Biochemist: A phenylalanine juts from a helix of our target, a bacterial amino-acid acetyltransferase, near the exposed edge of a strand. The starting design is an 85-residue minibinder.

Target: MEEKSIFRDAEQADWPAIEALLQSAALPLDGARECLANFIVGEADGALCCVAGFEHYGRHGLLRSVAVSESMRGRGVGERLLDAIKFRANSHRISSLYLLTTTASHFFVSRGFTHIERVEVPIAVHASLEFKGVCPASANAMVAYLN

Starting binder: MSRNYLSKKEIKEILKLAAADLNNPDPEILYYRRKGDIVYLAITFKENGKTKYAAYVYDLKSKKFSKEEEFDSDEKNNLSSFFFQ

This is the structural model for those sequences.
Amino acid sequence: MEEKSIFRDAEQADWPAIEALLQSAALPLDGARECLANFIVGEADGALCCVAGFEHYGRHGLLRSVAVSESMRGRGVGERLLDAIKFRANSHRISSLYLLTTTASHFFVSRGFTHIERVEVPIAVHASLEFKGVCPASANAMVAYLN
Amino acid sequence: MSRNYLSKKEIKEILKLAAADLNNPDPEILYYRRKGDIVYLAITFKENGKTKYAAYVYDLKSKKFSKEEEFDSDEKNNLSSFFFQ
């Protein structure tokens, strides 16, 4: 039986729960609150169980802060979360989503992301905190094209 | 206009209305966007083994629940224009 996660736009009042999810996943908080308008959250049984967001760079987005609570992992929530954030980004006229990851490449490949070299990522995205050093240099760059 | 999320009671009401309208026992809310008393909903359901989507508008005050459109799995990107202009 699949868990019913329901997605919606994040609100400022969600920040304490989002902060907790990011911290429990050992993900950076830097810059996340500033782009909260482009975040979504998933709820299950009245509690936030997942979060994803993007930073807006013209027609390019930087996917970030993708976290699913440990109790909800392995239930297809991550797949639905990525579908929802891609849908959200596309509605804001983003045509390409980029990300940096060290350990989750398999998850993103199966959800429509492909590896690219960091130099191939648009220069505007390199201004992000993740590219400037919040993510380690060993992190892989990946892209999904929306449409 | 006081909040952008739905209560557990409101979610249950919407799911009952969707199940009745779709004649489907187990619809799911995939995504919603609330603007005041108006809720825009993407409902997902299975029909003959295929995943389908329906866009609904629900007025929390009047309790009017209206299906705006149905899409198959190949057309889910059309939901974005419904929600975001």

Structural biologist: That is the target's Phe87, which meets the binder's second helix, while the binder's first strand pairs with the target's Phe7. All structures and binding changes here are computed, not measured in the lab.

Biochemist: Is the interaction likely to be reinforced by N4K+E28D?

Structural biologist: No, likely left as is. The binder's loop residue 4 loses its hydrogen bonds to the target's Glu11, and strand residue 28 switches its salt bridge from the target's Arg80 to Lys4. We keep the starting design.

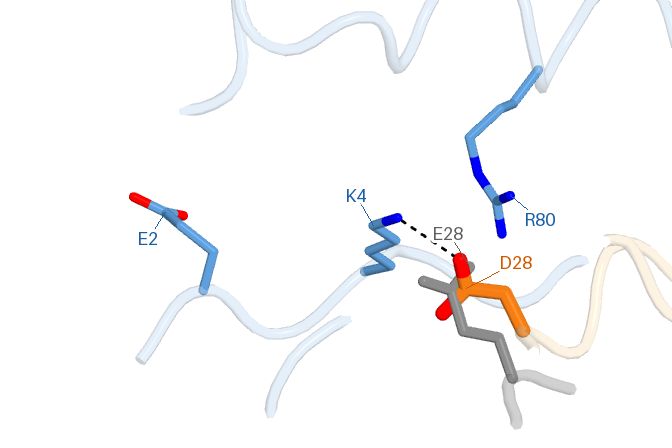
E28D near the target's Glu2, Lys4 and Arg80, with the old side chain gray, the new orange and target residues blue. In every panel, a dashed line is a polar contact in that particular model; only those that persist from model to model count as bonds in the text.

Biochemist: If we make E28D alone, do we lose affinity?

Structural biologist: No, predicted affinity is kept. The shorter acid again trades the target's Arg80 for Lys4, apparently an even exchange, so it isn't adopted.

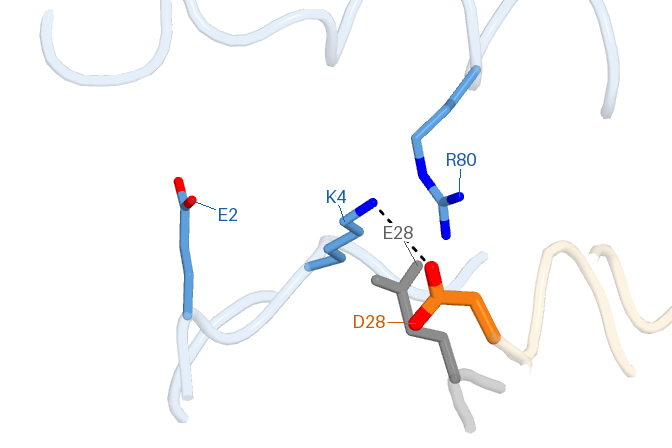
E28D with the target's Glu2, Lys4 and Arg80.

Biochemist: Does L30E damage binding?

Structural biologist: It doesn't; predicted binding improves. The binder's Leu30 packs against the target's Phe7. Glutamate gives that up but keeps their backbone hydrogen bond and adds a salt bridge to the target's Arg80, which probably explains the gain. This becomes the current lead.

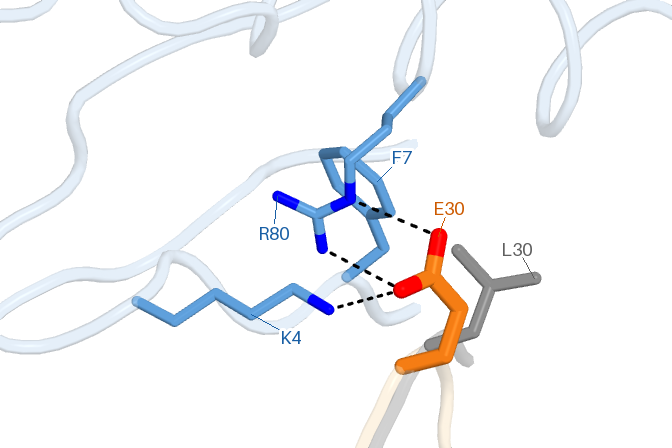
L30E with the target's Lys4, Phe7 and Arg80.

Biochemist: Could Y32A+R33K cost the binder some grip?

Structural biologist: Yes, the modelled grip loosens. On the binder's first strand, alanine loses Tyr32's packing against the target's Ile6 and Arg8. Lys33 keeps the salt bridge to the target's Asp9 but no longer packs there. Either loss could matter.

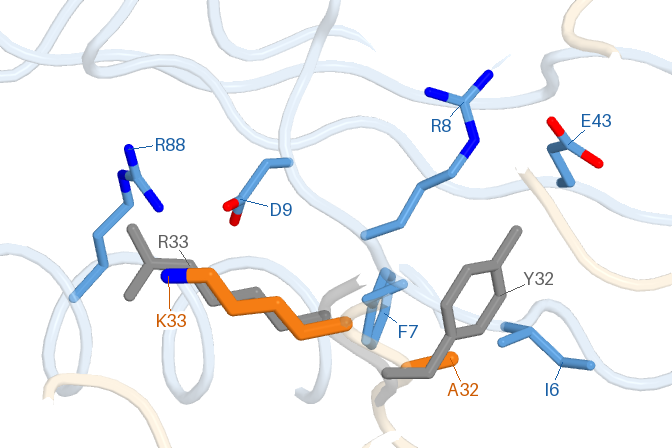
Y32A+R33K with the target's Ile6, Arg8, Asp9 and Arg88.

Biochemist: Is K8M+Y32D likely to reinforce the interaction?

Structural biologist: No, likely undermined severely, and no reliable pose emerges. The mutant removes both the ring at binder position 32 and the charge with which Lys8, on the binder's first helix, pairs with the target's Asp45.

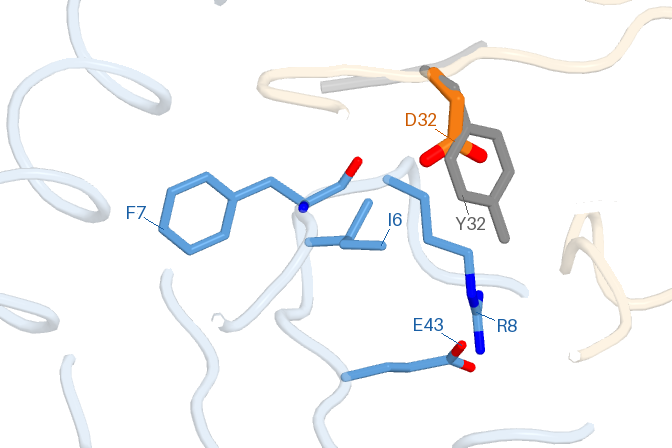
Y32D, laid onto the earlier design's pose, with the target's Ile6, Phe7, Arg8 and Glu43.

Biochemist: With E30D+N77D, do we lose affinity?

Structural biologist: Yes, predicted affinity falls. Yet the binder's Asp30 still bridges to the target's Arg80, and Asp77, on the second helix, newly touches the target's Phe87. A charge may sit poorly against that ring, but neither substitution is isolated.

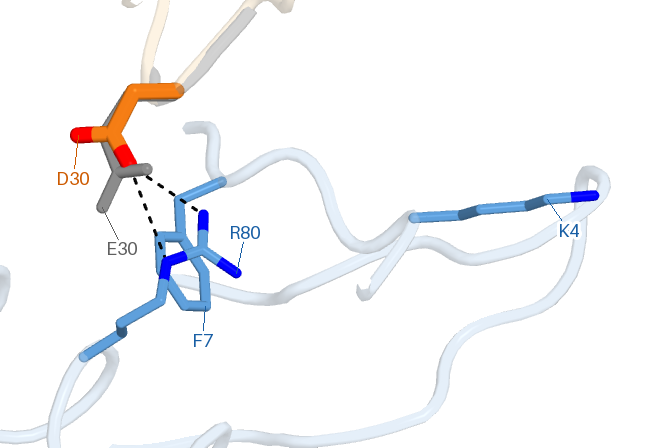
E30D with the target's Lys4, Phe7 and Arg80.

Biochemist: Does K8N+I11T damage binding?

Structural biologist: It does; predicted binding suffers badly. The binder's first helix loses its salt bridge to the target's Asp45, and the small, polar Thr11 only grazes the target's Ile6, where isoleucine packs.

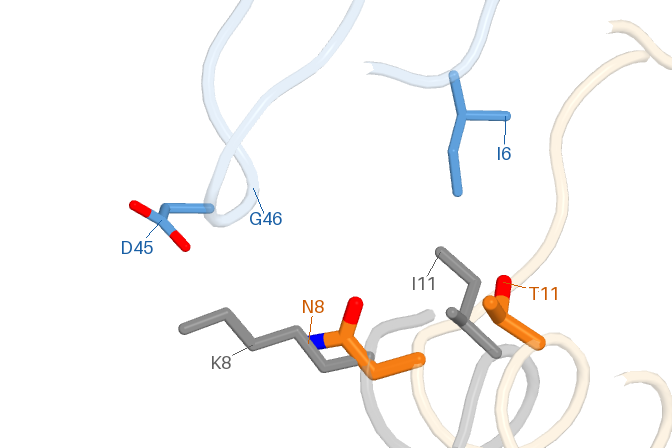
K8N+I11T with the target's Ile6, Asp45 and Gly46.

Biochemist: Could Y32D+R33N weaken the grip?

Structural biologist: Yes, the modelled grip loosens drastically, leaving no trustworthy pose. The binder presumably misses Tyr32's cover over the target's Ile6, Arg33's charge beside the target's Asp9, or both.

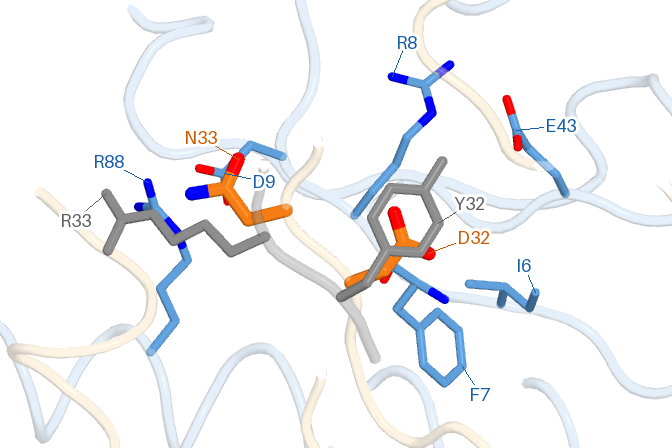
Y32D+R33N with the target's Ile6, Arg8, Asp9 and Arg88.

Biochemist: Is the interaction likely to be reinforced by K8F+N77I?

Structural biologist: No, likely undermined. The binder's Ile77 gains packing on the target's Phe87, but Phe8 finds no lasting partner. The lost salt bridge to the target's Asp45 may outweigh the new contact.

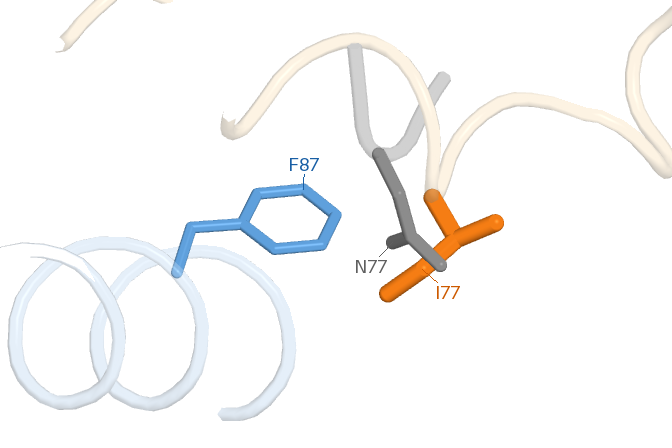
N77I with the target's Phe87.

Biochemist: If we make Y5E+K8H, do we lose affinity?

Structural biologist: Yes, it is expected to fall. The binder's loop residue 5 still lies against the target's Arg8, but now brings negative charge near the target's Glu11 and Glu43, probably repelling them. His8 also drops the Asp45 bridge.

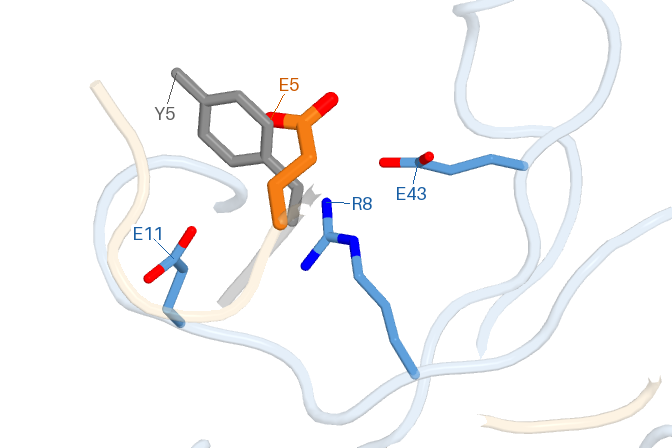
Y5E with the target's Arg8, Glu11 and Glu43.

Biochemist: Does N4H+R33L harm binding?

Structural biologist: It does; predicted binding suffers greatly, and the pose becomes uncertain. In the current lead, Asn4 hydrogen-bonds to the target's Ala10 and Glu11, and Arg33 pairs with the target's Asp9. Leucine cannot make that pair, though histidine may share the blame.

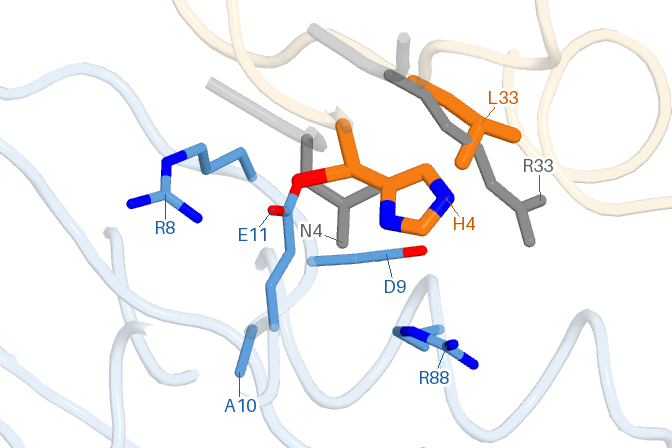
N4H+R33L with the target's Arg8, Asp9, Ala10 and Glu11.

Biochemist: Could I11L+Y32L cost us some grip?

Structural biologist: Yes, the modelled grip loosens. Both leucines keep their predecessors' contacts, including the target's Ile6, although the binder's Tyr31 slips off the target's Arg8. Shape may matter beyond hydrophobicity, but the contacts explain little.

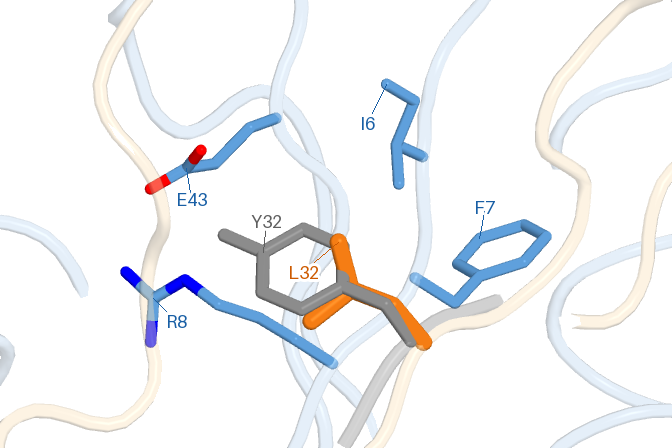
Y32L with the target's Ile6, Phe7, Arg8 and Glu43.

Biochemist: Is Y31F+K76A likely to strengthen the interaction?

Structural biologist: No, likely undermined, and by a lot. Binder residue 31 keeps its packing, adding the target's Ala84, but loses the hydroxyl that bonds to the target's Asp9. On the second helix, Ala76 touches the target's Phe87 and forfeits the salt bridge to Asp83. Extra packing apparently cannot replace these polar links.

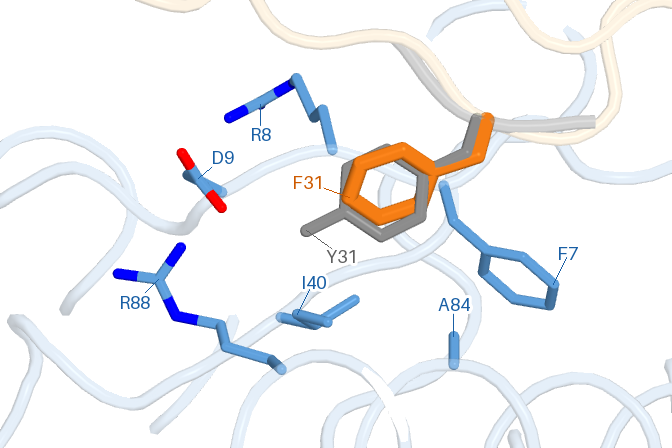
Y31F with the target's Phe7, Arg8, Asp9, Ile40 and Ala84.

Biochemist: With E28R+E30H, do we lose affinity?

Structural biologist: Yes, computed affinity falls. In the current lead these two acids bridge to the target's Lys4 and Arg80, respectively. Both bridges go, as does the binder's link to Asp45. This basic patch seems to prefer acidic partners.

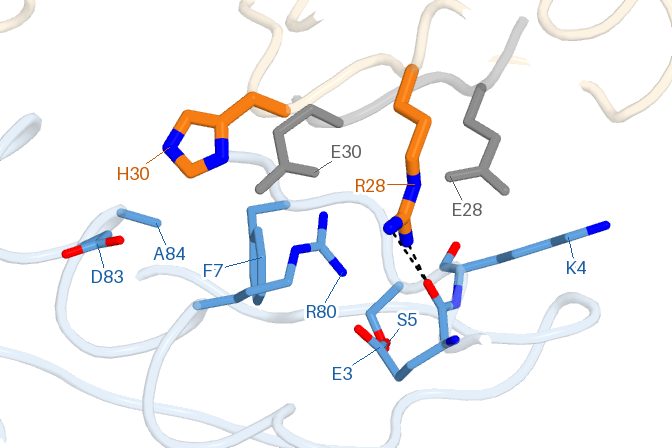
E28R+E30H with the target's Lys4, Phe7 and Arg80.

Biochemist: Does Y32E alone damage binding?

Structural biologist: It does; predicted binding suffers heavily. The binder's Glu32 keeps the backbone bond to the target's Phe7 and touches Arg8, but leaves Ile6. Since alanine, aspartate and leucine here also appear only in poorer mutants, I infer that this spot favors a broad aromatic ring.

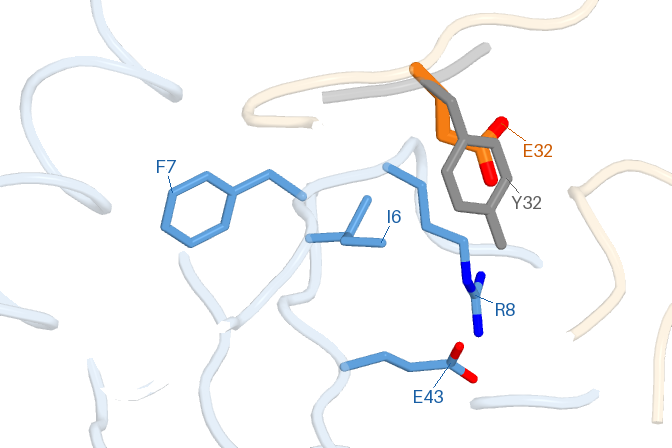
Y32E with the target's Ile6, Phe7, Arg8 and Glu43.

Biochemist: Could S80F+F82Y cost the binder some grip?

Structural biologist: No, the modelled grip tightens greatly. On the binder's second helix, Ser80 only brushes the target's Phe87 and Ser91, whereas Phe80 packs against Phe87, and the binder's Phe84 joins it. Residue 82 has no stable target contact either way. The aromatic cluster is the likelier cause, though it isn't isolated. Both substitutions enter the current lead.

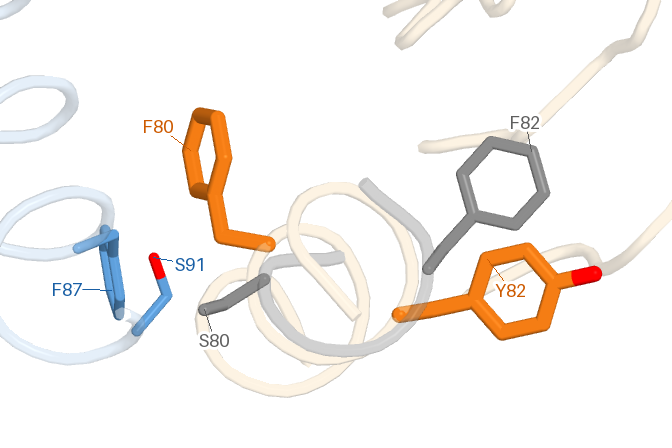
S80F+F82Y with the target's Phe87 and Ser91.

Biochemist: Is the interaction likely to be reinforced by F45Y+L79E?

Structural biologist: No, likely undermined sharply. Neither binder position, on the second strand and second helix, holds a steady target contact before or after, so direct contacts don't explain it. More polar side chains may disturb the binder's own packing; elsewhere, its Phe84 leaves the target's Arg88.

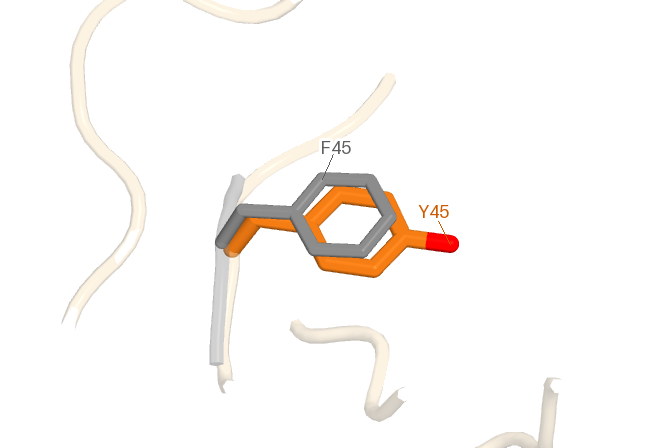
F45Y, with no target residue close enough to be drawn.

Biochemist: If we make Y5R+N78L, do we lose affinity?

Structural biologist: No, we are predicted to gain it. Like tyrosine, the binder's Arg5 packs on the target's Arg8, now despite like charges. It adds a salt bridge to the target's Glu43 and a hydrogen bond to Gly46's backbone, and neighboring loop residues gain hydrogen bonds too. Positive charge plausibly suits this acidic pocket, though Leu78, without steady target contact, may help indirectly. Both are carried forward.

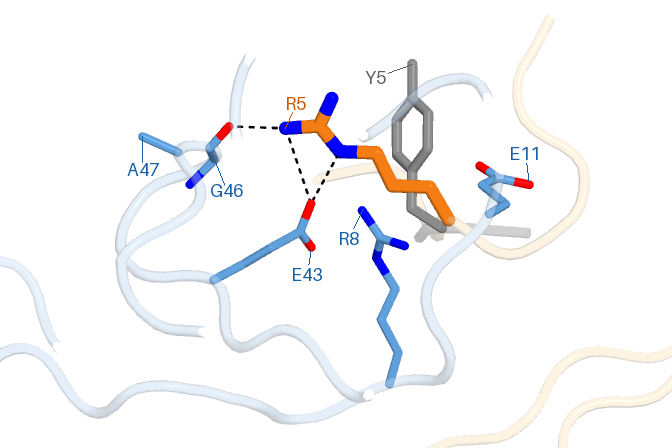
Y5R with the target's Arg8, Glu11, Glu43 and Gly46.

Biochemist: Which design comes out best overall?

Structural biologist: That one, Y5R+L30E+N78L+S80F+F82Y. It is predicted to bind far better than the start, with a confidently modelled interface.

Final binder: MSRNRLSKKEIKEILKLAAADLNNPDPEIEYYRRKGDIVYLAITFKENGKTKYAAYVYDLKSKKFSKEEEFDSDEKNLLFSYFFQ

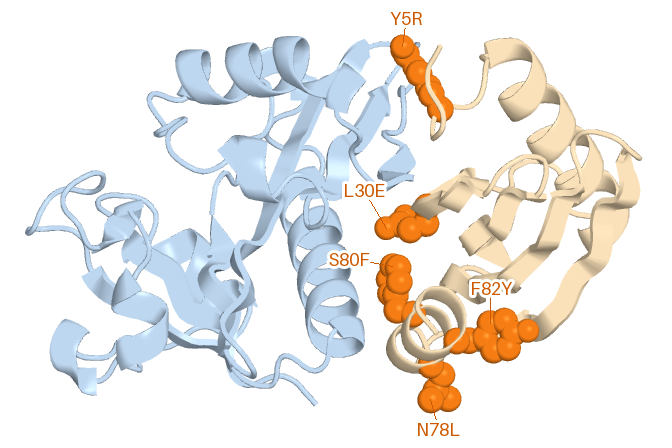
The whole final complex, target pale blue and binder pale orange, with side chains that differ from the start as orange spheres.

Biochemist: So what does this target want from a binder?

Structural biologist: The predictions favor a strand paired with the target's Phe7, carrying tyrosines at binder positions 31 and 32: one bonds to the target's Asp9, the other covers Ile6 alongside the binder's Ile11. They also favor aromatic rings at binder positions 80 and 84, against the target's Phe87.

Around that core, they favor matched charges: the binder's Glu30 for the target's Arg80, an acid at 28 near Lys4, Arg5 for Glu43, Lys8 for Asp45, Arg33 for Asp9 and Lys76 for Asp83. They disfavor an acid at binder position 32 most clearly. Judging from paired substitutions, they also argue against an acid at 5 or 79, shrinking 32, and removing those salt bridges.